# Tuning a nanobody against holo-ACP synthase

The target was a holo-[acyl-carrier-protein] synthase from an unclassified Candidatus Omnitrophota bacterium: MSTPFQLGIDICNVRRMAQAIERGGARFLDRVFTKAEQTYCSGKRNQYEHYAARFAAKEALIKAKKGGRGRYTLRDIEIVRNSKGAPSLHIDHSARNKLGISATAIFELTMTHEREFAVAAVAMIP

The starting binder was a 113-residue nanobody: DVQLQASGGGSVQAGGSLRLSCVASQNNAIILEMGWYRQVPGSQRERVALIDIDKPSYAGSVEGRFTISRDNAKNSIYLQMNNLKPEDSAVYYCRAEAWEDYWGQGTQVTVSS

Predicted complex (target, then binder):
């Protein structure tokens, strides 16, 4: 009997994310976020909350996986919006190989943010 | 600002082992990558080992002999150095990448023949 799912959770301070973006600019943004993520977040009035939530979601996925032996970056874990506008994870075949995640793994993501903190939780069904 | 405290250096004979530790003190920065560099007087700092999230990489001259690890709960990295050679003698500096680079004060490693 296999384990039904694996869980990860993470919290990110919004002010620390704002500081990182303001001091690091494009160099920091491009290190951590895809262009699609940057376009979405930068278009929001409360952009740093959205960036912080996505950072927390990436870290939550890393905590949920038991291992990963390939060389990956945080851009390999992309938060997108599904057809209903809800956030979801997009990890393509190449990124799954780097992360040690099977091609058939299924993810559920939830995240929330407030002025000070963003929190994300990820369930992965292997 | 990130402040890094490196320790674990010392003197050892060739073939011996040392373990370096680096602790990031209370910090408010998001740290992406950490690692070890080394420098002999009159030379540039050279990369020894880096760890992004949990994936290590190594300079070719130390691969197979050195192992870097990271304890995110303690904001710490470690460098296990085995089969040390005289050419490994240097000051070893810890580095953390955030919005800019932060460096520790260094720890001396001396390997005698």
């Amino acid at each position: 009997m296999s384990t039904p799912f694996q869980l990860g959770i993470d919290i990110c301070n919004v002010r620390r994310m704002a500081q990182a973006i303001e001091r690091g600019g494009a160099r920091f943004l491009d290190r951590v976020f895809t262009k699609a993520e940057q376009t979405y977040c930068s278009g929001k009035r409360n952009q740093y909350e959205h960036y912080a939530a996505r950072f927390a979601a990436k870290e939550a996925l890393i905590k949920a996986k038991k291992g990963g032996r390939g060389r990956y970056t945080l851009r390999d874990i992309e938060i997108v919006r599904n057809s209903k506008g809800a956030p979801s994870l997009h990890i393509d075949h190449s990124a799954r190989n780097k992360l040690g995640i099977s091609a058939t793994a299924i993810f559920e993501l939830t995240m929330t943010h407030e002025r000070e903190f963003a929190v994300a939780a990820v369930a992965m069904i292997p | 600002d990130v402040q890094l405290q490196a320790s674990g250096g010392g003197s050892v004979q060739a073939g011996g082992s040392l373990r370096l530790s680096c602790v990031a003190s209370q910090n408010n920065a998001i740290i992406l990558e950490m690692g070890w560099y080394r420098q002999v007087p009159g030379s540039q700092r050279e990369r020894v080992a880096l760890i992004d999230i949990d994936k290590p990489s190594y300079a070719g001259s130390v691969e197979g002999r050195f192992t870097i690890s990271r304890d995110n709960a303690k904001n710490s990295i470690y460098l296990q150095m085995n089969n040390l050679k005289p050419e490994d003698s240097a000051v070893y500096y810890c580095r953390a990448e955030a919005w800019e680079d932060y460096w520790g004060q260094g720890t001396q490693v001396t390997v005698s023949s």

The site was a largely helical, strongly basic patch of the target. It included the hydrophobic residues F28, V32, F55 and I62, arginines such as R23 and R31, and a loop carrying R69, R71 and Y72.

Nothing was measured in a lab: every structure was predicted, and every outcome was called from a model's assessment of the interface. Each variant was compared with the parent, the best design up to that point. Numbering runs sequentially along each chain, without an antibody scheme. Swapped residues always belong to the binder.

## 1. D52E

The starting nanobody could not be placed reliably on the target, so its contacts were unknown. This swap lengthened an acidic side chain in CDR2 by one carbon.

The variant's predicted grip neither tightened nor loosened. Its placement remained uncertain, and D52 stayed.

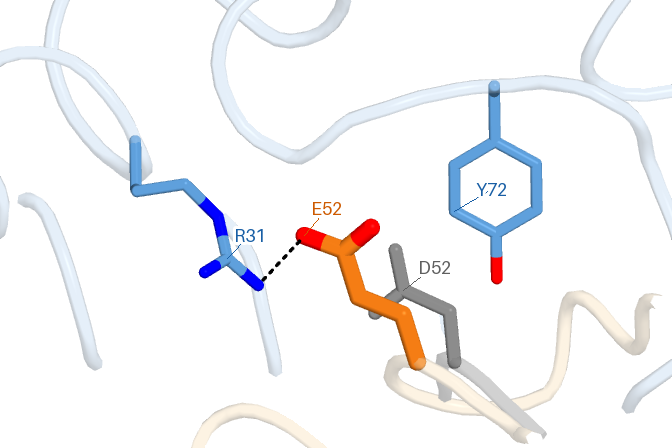
D52E with target R31 and Y72, showing the old side chain in gray, the new one in orange and target residues in blue. The close-ups each come from a single predicted structure, whose polar contacts are dashed; the text follows the consensus of the predictions, so the two can differ.

## 2. L32D

This swap replaced a CDR1 leucine, whose partners were unknown, with a small acid.

There was reason to expect weaker binding, and L32 stayed. No dependable structure emerged, but one possibility is that the position needed a hydrophobic side chain.

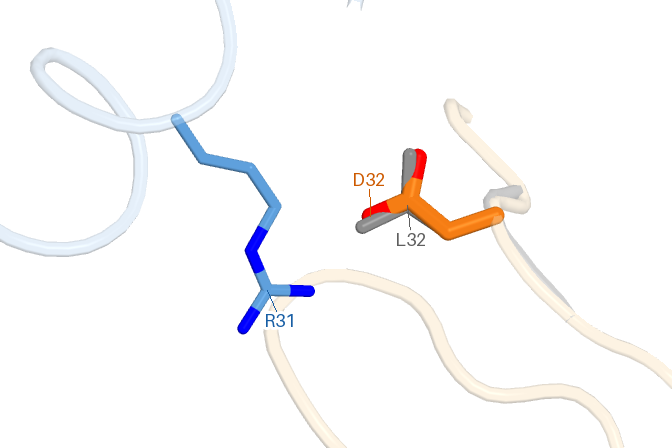
L32D with target R31, the old binder laid onto the new pose.

## 3. N28K/L32N/P56E

With the parent's contacts still unresolved, CDR1 gained a lysine and traded its leucine for an amide, while a CDR2 proline became an acid.

Under these swaps, predicted affinity went down, and they were dropped. Placement was again unreliable, and no single swap could be blamed.

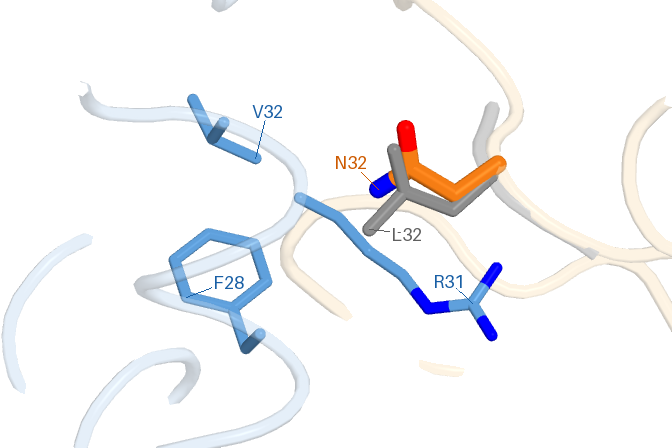
L32N with target F28, R31 and V32, the old binder laid onto the new pose.

## 4. I53G

This swap removed the side chain of a CDR2 isoleucine with no established partners.

With glycine there, the binder was expected to underperform the parent, so I53 stayed. Lost hydrophobic surface or a floppier loop could be responsible, though the model was too uncertain to say.

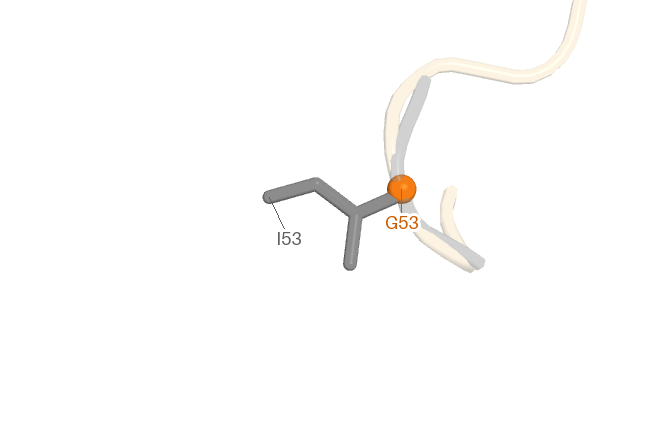
I53G, the old binder laid onto the new pose, with no target residue close enough to draw.

## 5. I30E/I53K/W99Q

One hydrophobic residue in each CDR, none yet located on the target, became charged or polar.

The modelled grip loosened, and the parent stood. Shedding so much nonpolar surface was a plausible cause, but there was no trustworthy structure to check.

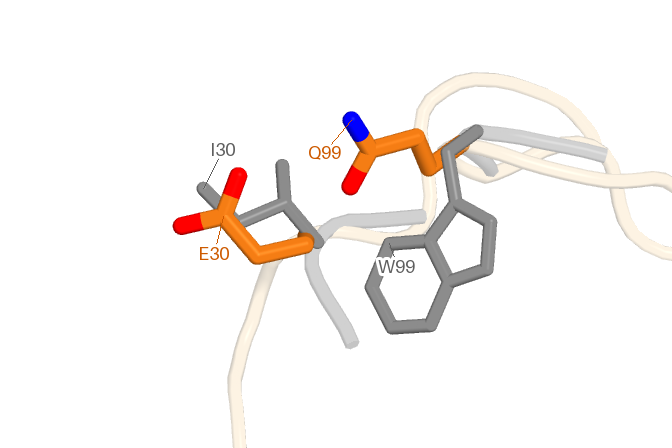
W99Q and I30E, the old binder laid onto the new pose, with no target residue close enough to draw.

## 6. E97L

Here a CDR3 glutamate, its contacts also unknown, gave way to leucine.

The prediction pointed to weaker binding, and E97 stayed. The complex remained unresolved, although an acid might well be useful against such a basic site.

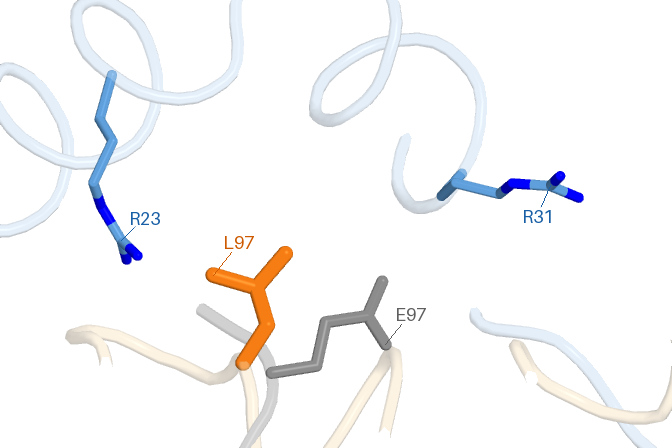
E97L with target R23 and R31.

## 7. L32Y

The CDR1 leucine, still unplaced, became a larger aromatic residue.

Computed affinity fell, and the swap was discarded without a convincing pose. Since aspartate had also fared poorly, the position seemed sensitive to shape as well as polarity.

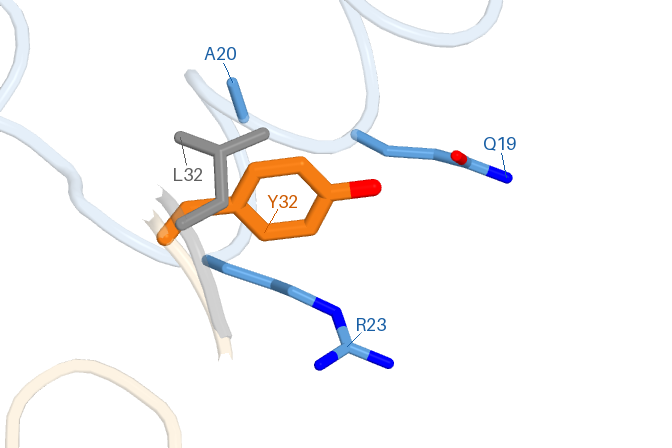
L32Y with target Q19, A20 and R23, the old binder laid onto the new pose.

## 8. K55N

A CDR2 lysine with no known partners became a shorter, neutral asparagine.

With N55, the binder was predicted to outbind the parent, and it took over that role. The model now placed it with confidence, N55 brushing target G70, R71 and Y72. Such light contact suggested that the benefit came from removing a positive charge beside a basic loop.

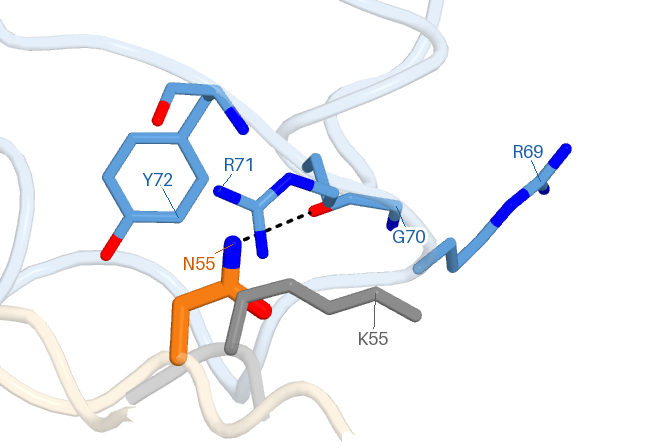
K55N with target R69, G70, R71 and Y72.

## 9. D52E/D54E/E97R

Two CDR2 acids grew longer, and a CDR3 charge was reversed. In the parent, D52 and E97 formed salt bridges with target R31, while D54 grazed target K65 and Y72.

The predicted grip slackened, and the swaps were dropped. E52 kept its bridge and E54 skimmed target I62 and Y72, but R97 put a positive charge beside target R31. That repulsion was the likeliest cause, though it was not tested alone.

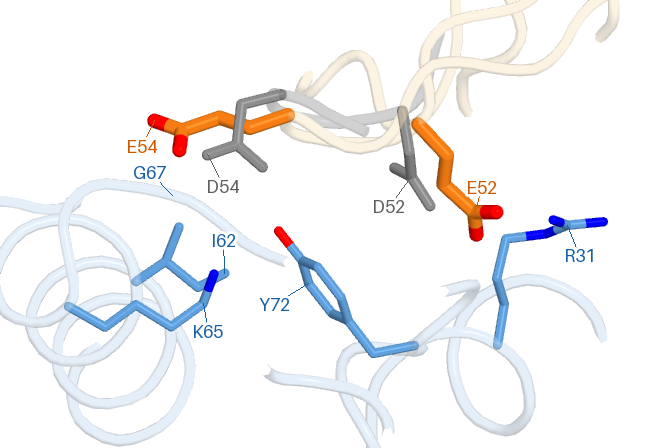
D54E and D52E with target R31, I62, K65 and Y72.

## 10. D52N/N55Q/S57L

All three swaps fell in CDR2. D52 had paired with target R31, while N55 and S57 only skirted the target loop around R71.

There were grounds to expect stronger binding, and this variant became the parent. N52 gave up the salt bridge but lay against target Y72 and hydrogen-bonded to it. Q55 also leaned on Y72 and hydrogen-bonded to the backbone of target G68, while L57 rested on target R71.

Elsewhere, binder E33 gained a salt bridge to target R71, and binder D54 settled against target I62. A closer fit to the loop probably helped, with the credit belonging to the set.

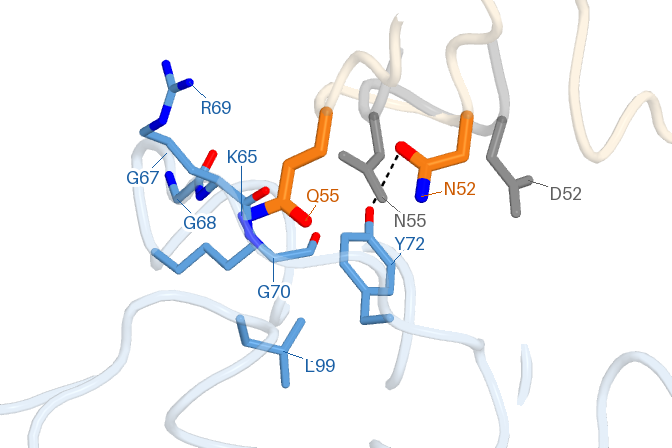
N55Q and D52N with target K65, G68, R69, G70 and Y72.

## 11. Y102F

This swap removed the hydroxyl from a CDR3 tyrosine that made slight contact with target R23.

Under Y102F, predicted affinity went up, and the swap was carried forward. The contacts did not explain why: F102 had no consistent partner, and binder D1 lost its salt bridge to target R23.

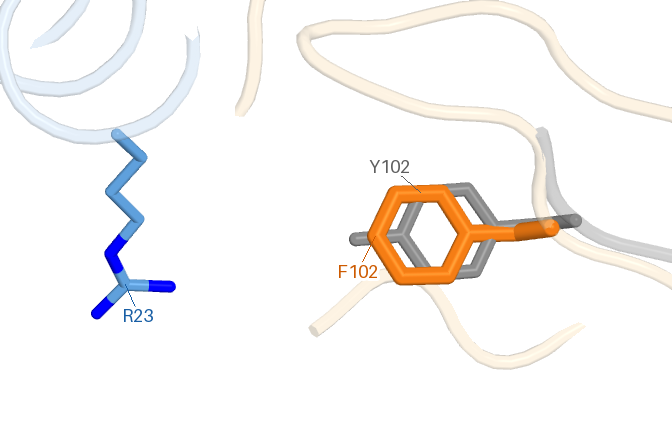
Y102F with target R23.

## 12. E97D

E97 lay along target R31 and formed a salt bridge with it. Aspartate offered the same charge on a shorter arm.

With D97, the binder was expected to trail the parent, so E97 stayed. The bridge survived, but the packing against R31 went, and binder L32 lost its hold on target R31 and F55. Together with the leucine and arginine results, this suggested that position 97 needed both negative charge and reach.

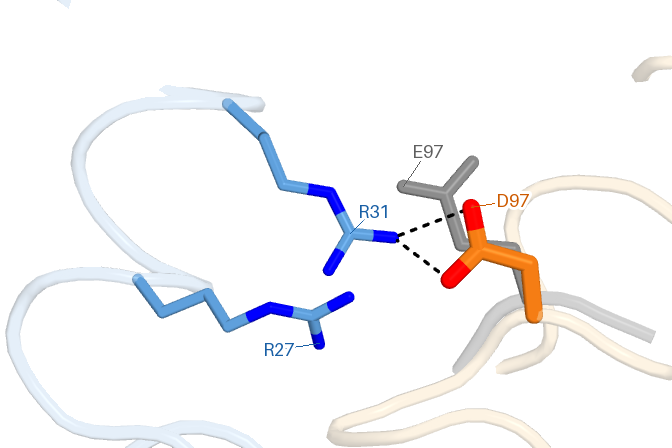
E97D with target R27 and R31.

## 13. L32D/A98I/E100L

In the parent, L32 nestled among target F28, R31, V32 and F55. In CDR3, A98 just reached target F28, and E100 grazed target R27.

The modelled grip loosened sharply, the binder could no longer be placed reliably, and the variant was discarded. Forcing an acid into a hydrophobic patch was a likely cause, given that L32D had been unfavorable alone, but the CDR3 swaps may have contributed.

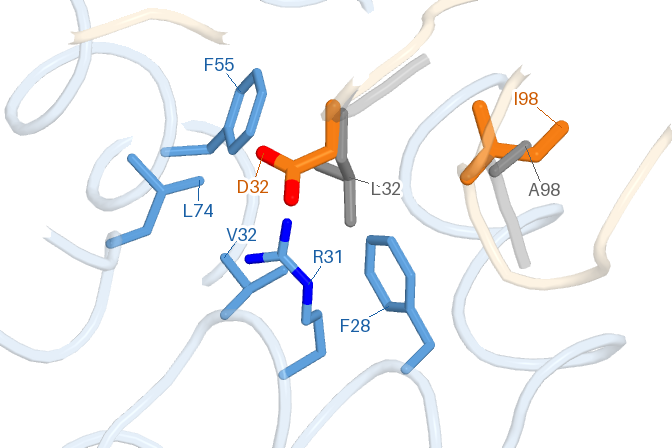
L32D and A98I with target F28, R31, V32 and F55, the variant laid onto the earlier design's pose.

## 14. A29P/N52D/Q55S

A29 in CDR1 lightly touched target R16 and Q19. N52 hydrogen-bonded to target Y72, while Q55 rested on that ring and bonded to the backbone of target G68.

The model gave reason to expect stronger binding, making this the new parent. P29 merely brushed target R16. The restored D52 kept the bond to target Y72, pressed against it and I62, and formed a salt bridge with target R69. S55 hydrogen-bonded to target K65 and, through backbone, to R69.

Binder E33 also paired with target R69, and binder I30 met target A20. These gains apparently outweighed some costs: binder D54 lost its bonds to target K65 and Y72, binder W99 left target Q19, and framework R47 came near the like-charged target R71. No swap's share was isolated.

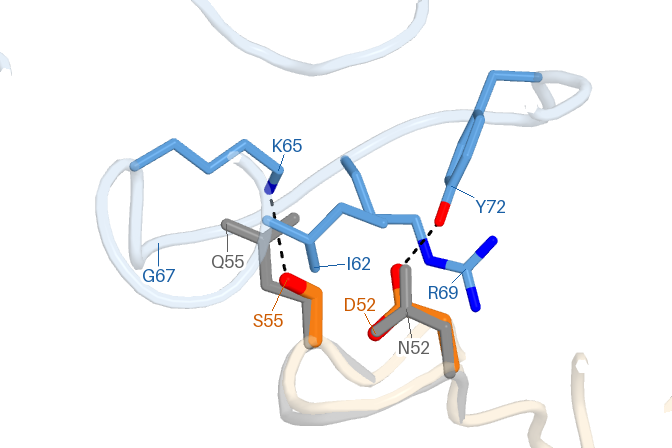
Q55S and N52D with target I62, K65, R69 and Y72, the old binder laid onto the new pose.

## 15. D52Y

A large aromatic replaced the aspartate that engaged target I62, R69 and Y72.

Predicted affinity held steady, and D52 stayed. The binder shifted, with Y52 lying against target R31, Y72, T73 and L74 and hydrogen-bonding to the L74 backbone. Binder E33 switched from target R69 to R71, I30 from target A20 to F28, and I53 met target L74. The repulsion at binder R47 also disappeared. One arrangement seemed to have been traded for a comparable one.

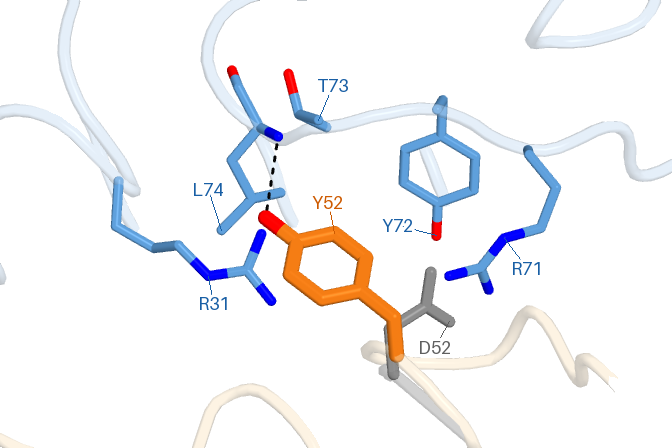
D52Y with target R31, R71, Y72, T73 and L74, the old binder laid onto the new pose.

## 16. L32M/L50D/L57W

Three leucines changed together. L32 sat against target F28, V32 and F55. In CDR2, L50 grazed target R69, and L57 covered target R69 and G70.

With these swaps, the binder was predicted to fall far short of the parent, and they were dropped. No reliable placement remained. A poorer fit at 32, a disruptive charge at 50 or crowding at 57 could each have contributed.

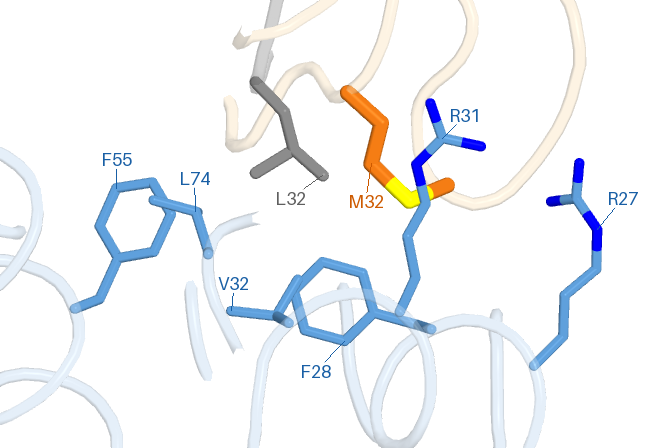
L32M with target F28, R31, V32 and F55.

## What this target wants

The best design was variant 14, which differed from the start by A29P/K55S/S57L/Y102F: DVQLQASGGGSVQAGGSLRLSCVASQNNPIILEMGWYRQVPGSQRERVALIDIDSPLYAGSVEGRFTISRDNAKNSIYLQMNNLKPEDSAVYYCRAEAWEDFWGQGTQVTVSS

Its modelled interface was confident, and its predicted binding was far better than the starting nanobody's.

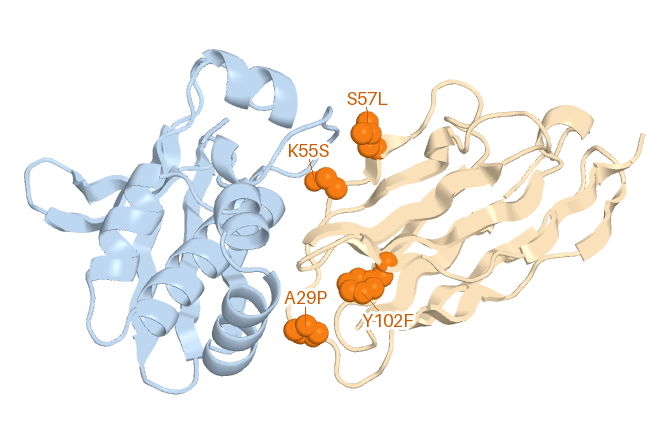
The final complex, with the target in pale blue, the binder in pale orange and side chains that differ from the start as orange spheres.

The predictions favored hydrophobic anchors in all three CDRs. Leucine at binder position 32 fitted target F28, V32 and F55, and every variant replacing it fared worse. Binder I30 met target R16, A20 and F55, binder I53 met target E59, I62 and K63, and binder W99 met target R23, G24 and F28. I30 and W99 were never swapped alone, so the case for them was weaker.

Around those anchors, the models favored acids facing the target's arginines: a full-length glutamate at 97 for R31, and binder E33 and D52 for R69. Position 52 was fairly forgiving, with tyrosine doing about as well. Beside the target's basic loop, the best design had a neutral hydrogen-bonding residue at 55 and leucine at 57. Phenylalanine was preferred to tyrosine at 102, for no evident reason.

The changes to avoid, on these predictions, were lysine at 55, aspartate or tyrosine at 32, glycine at 53, and shortening or removing the acid at 97.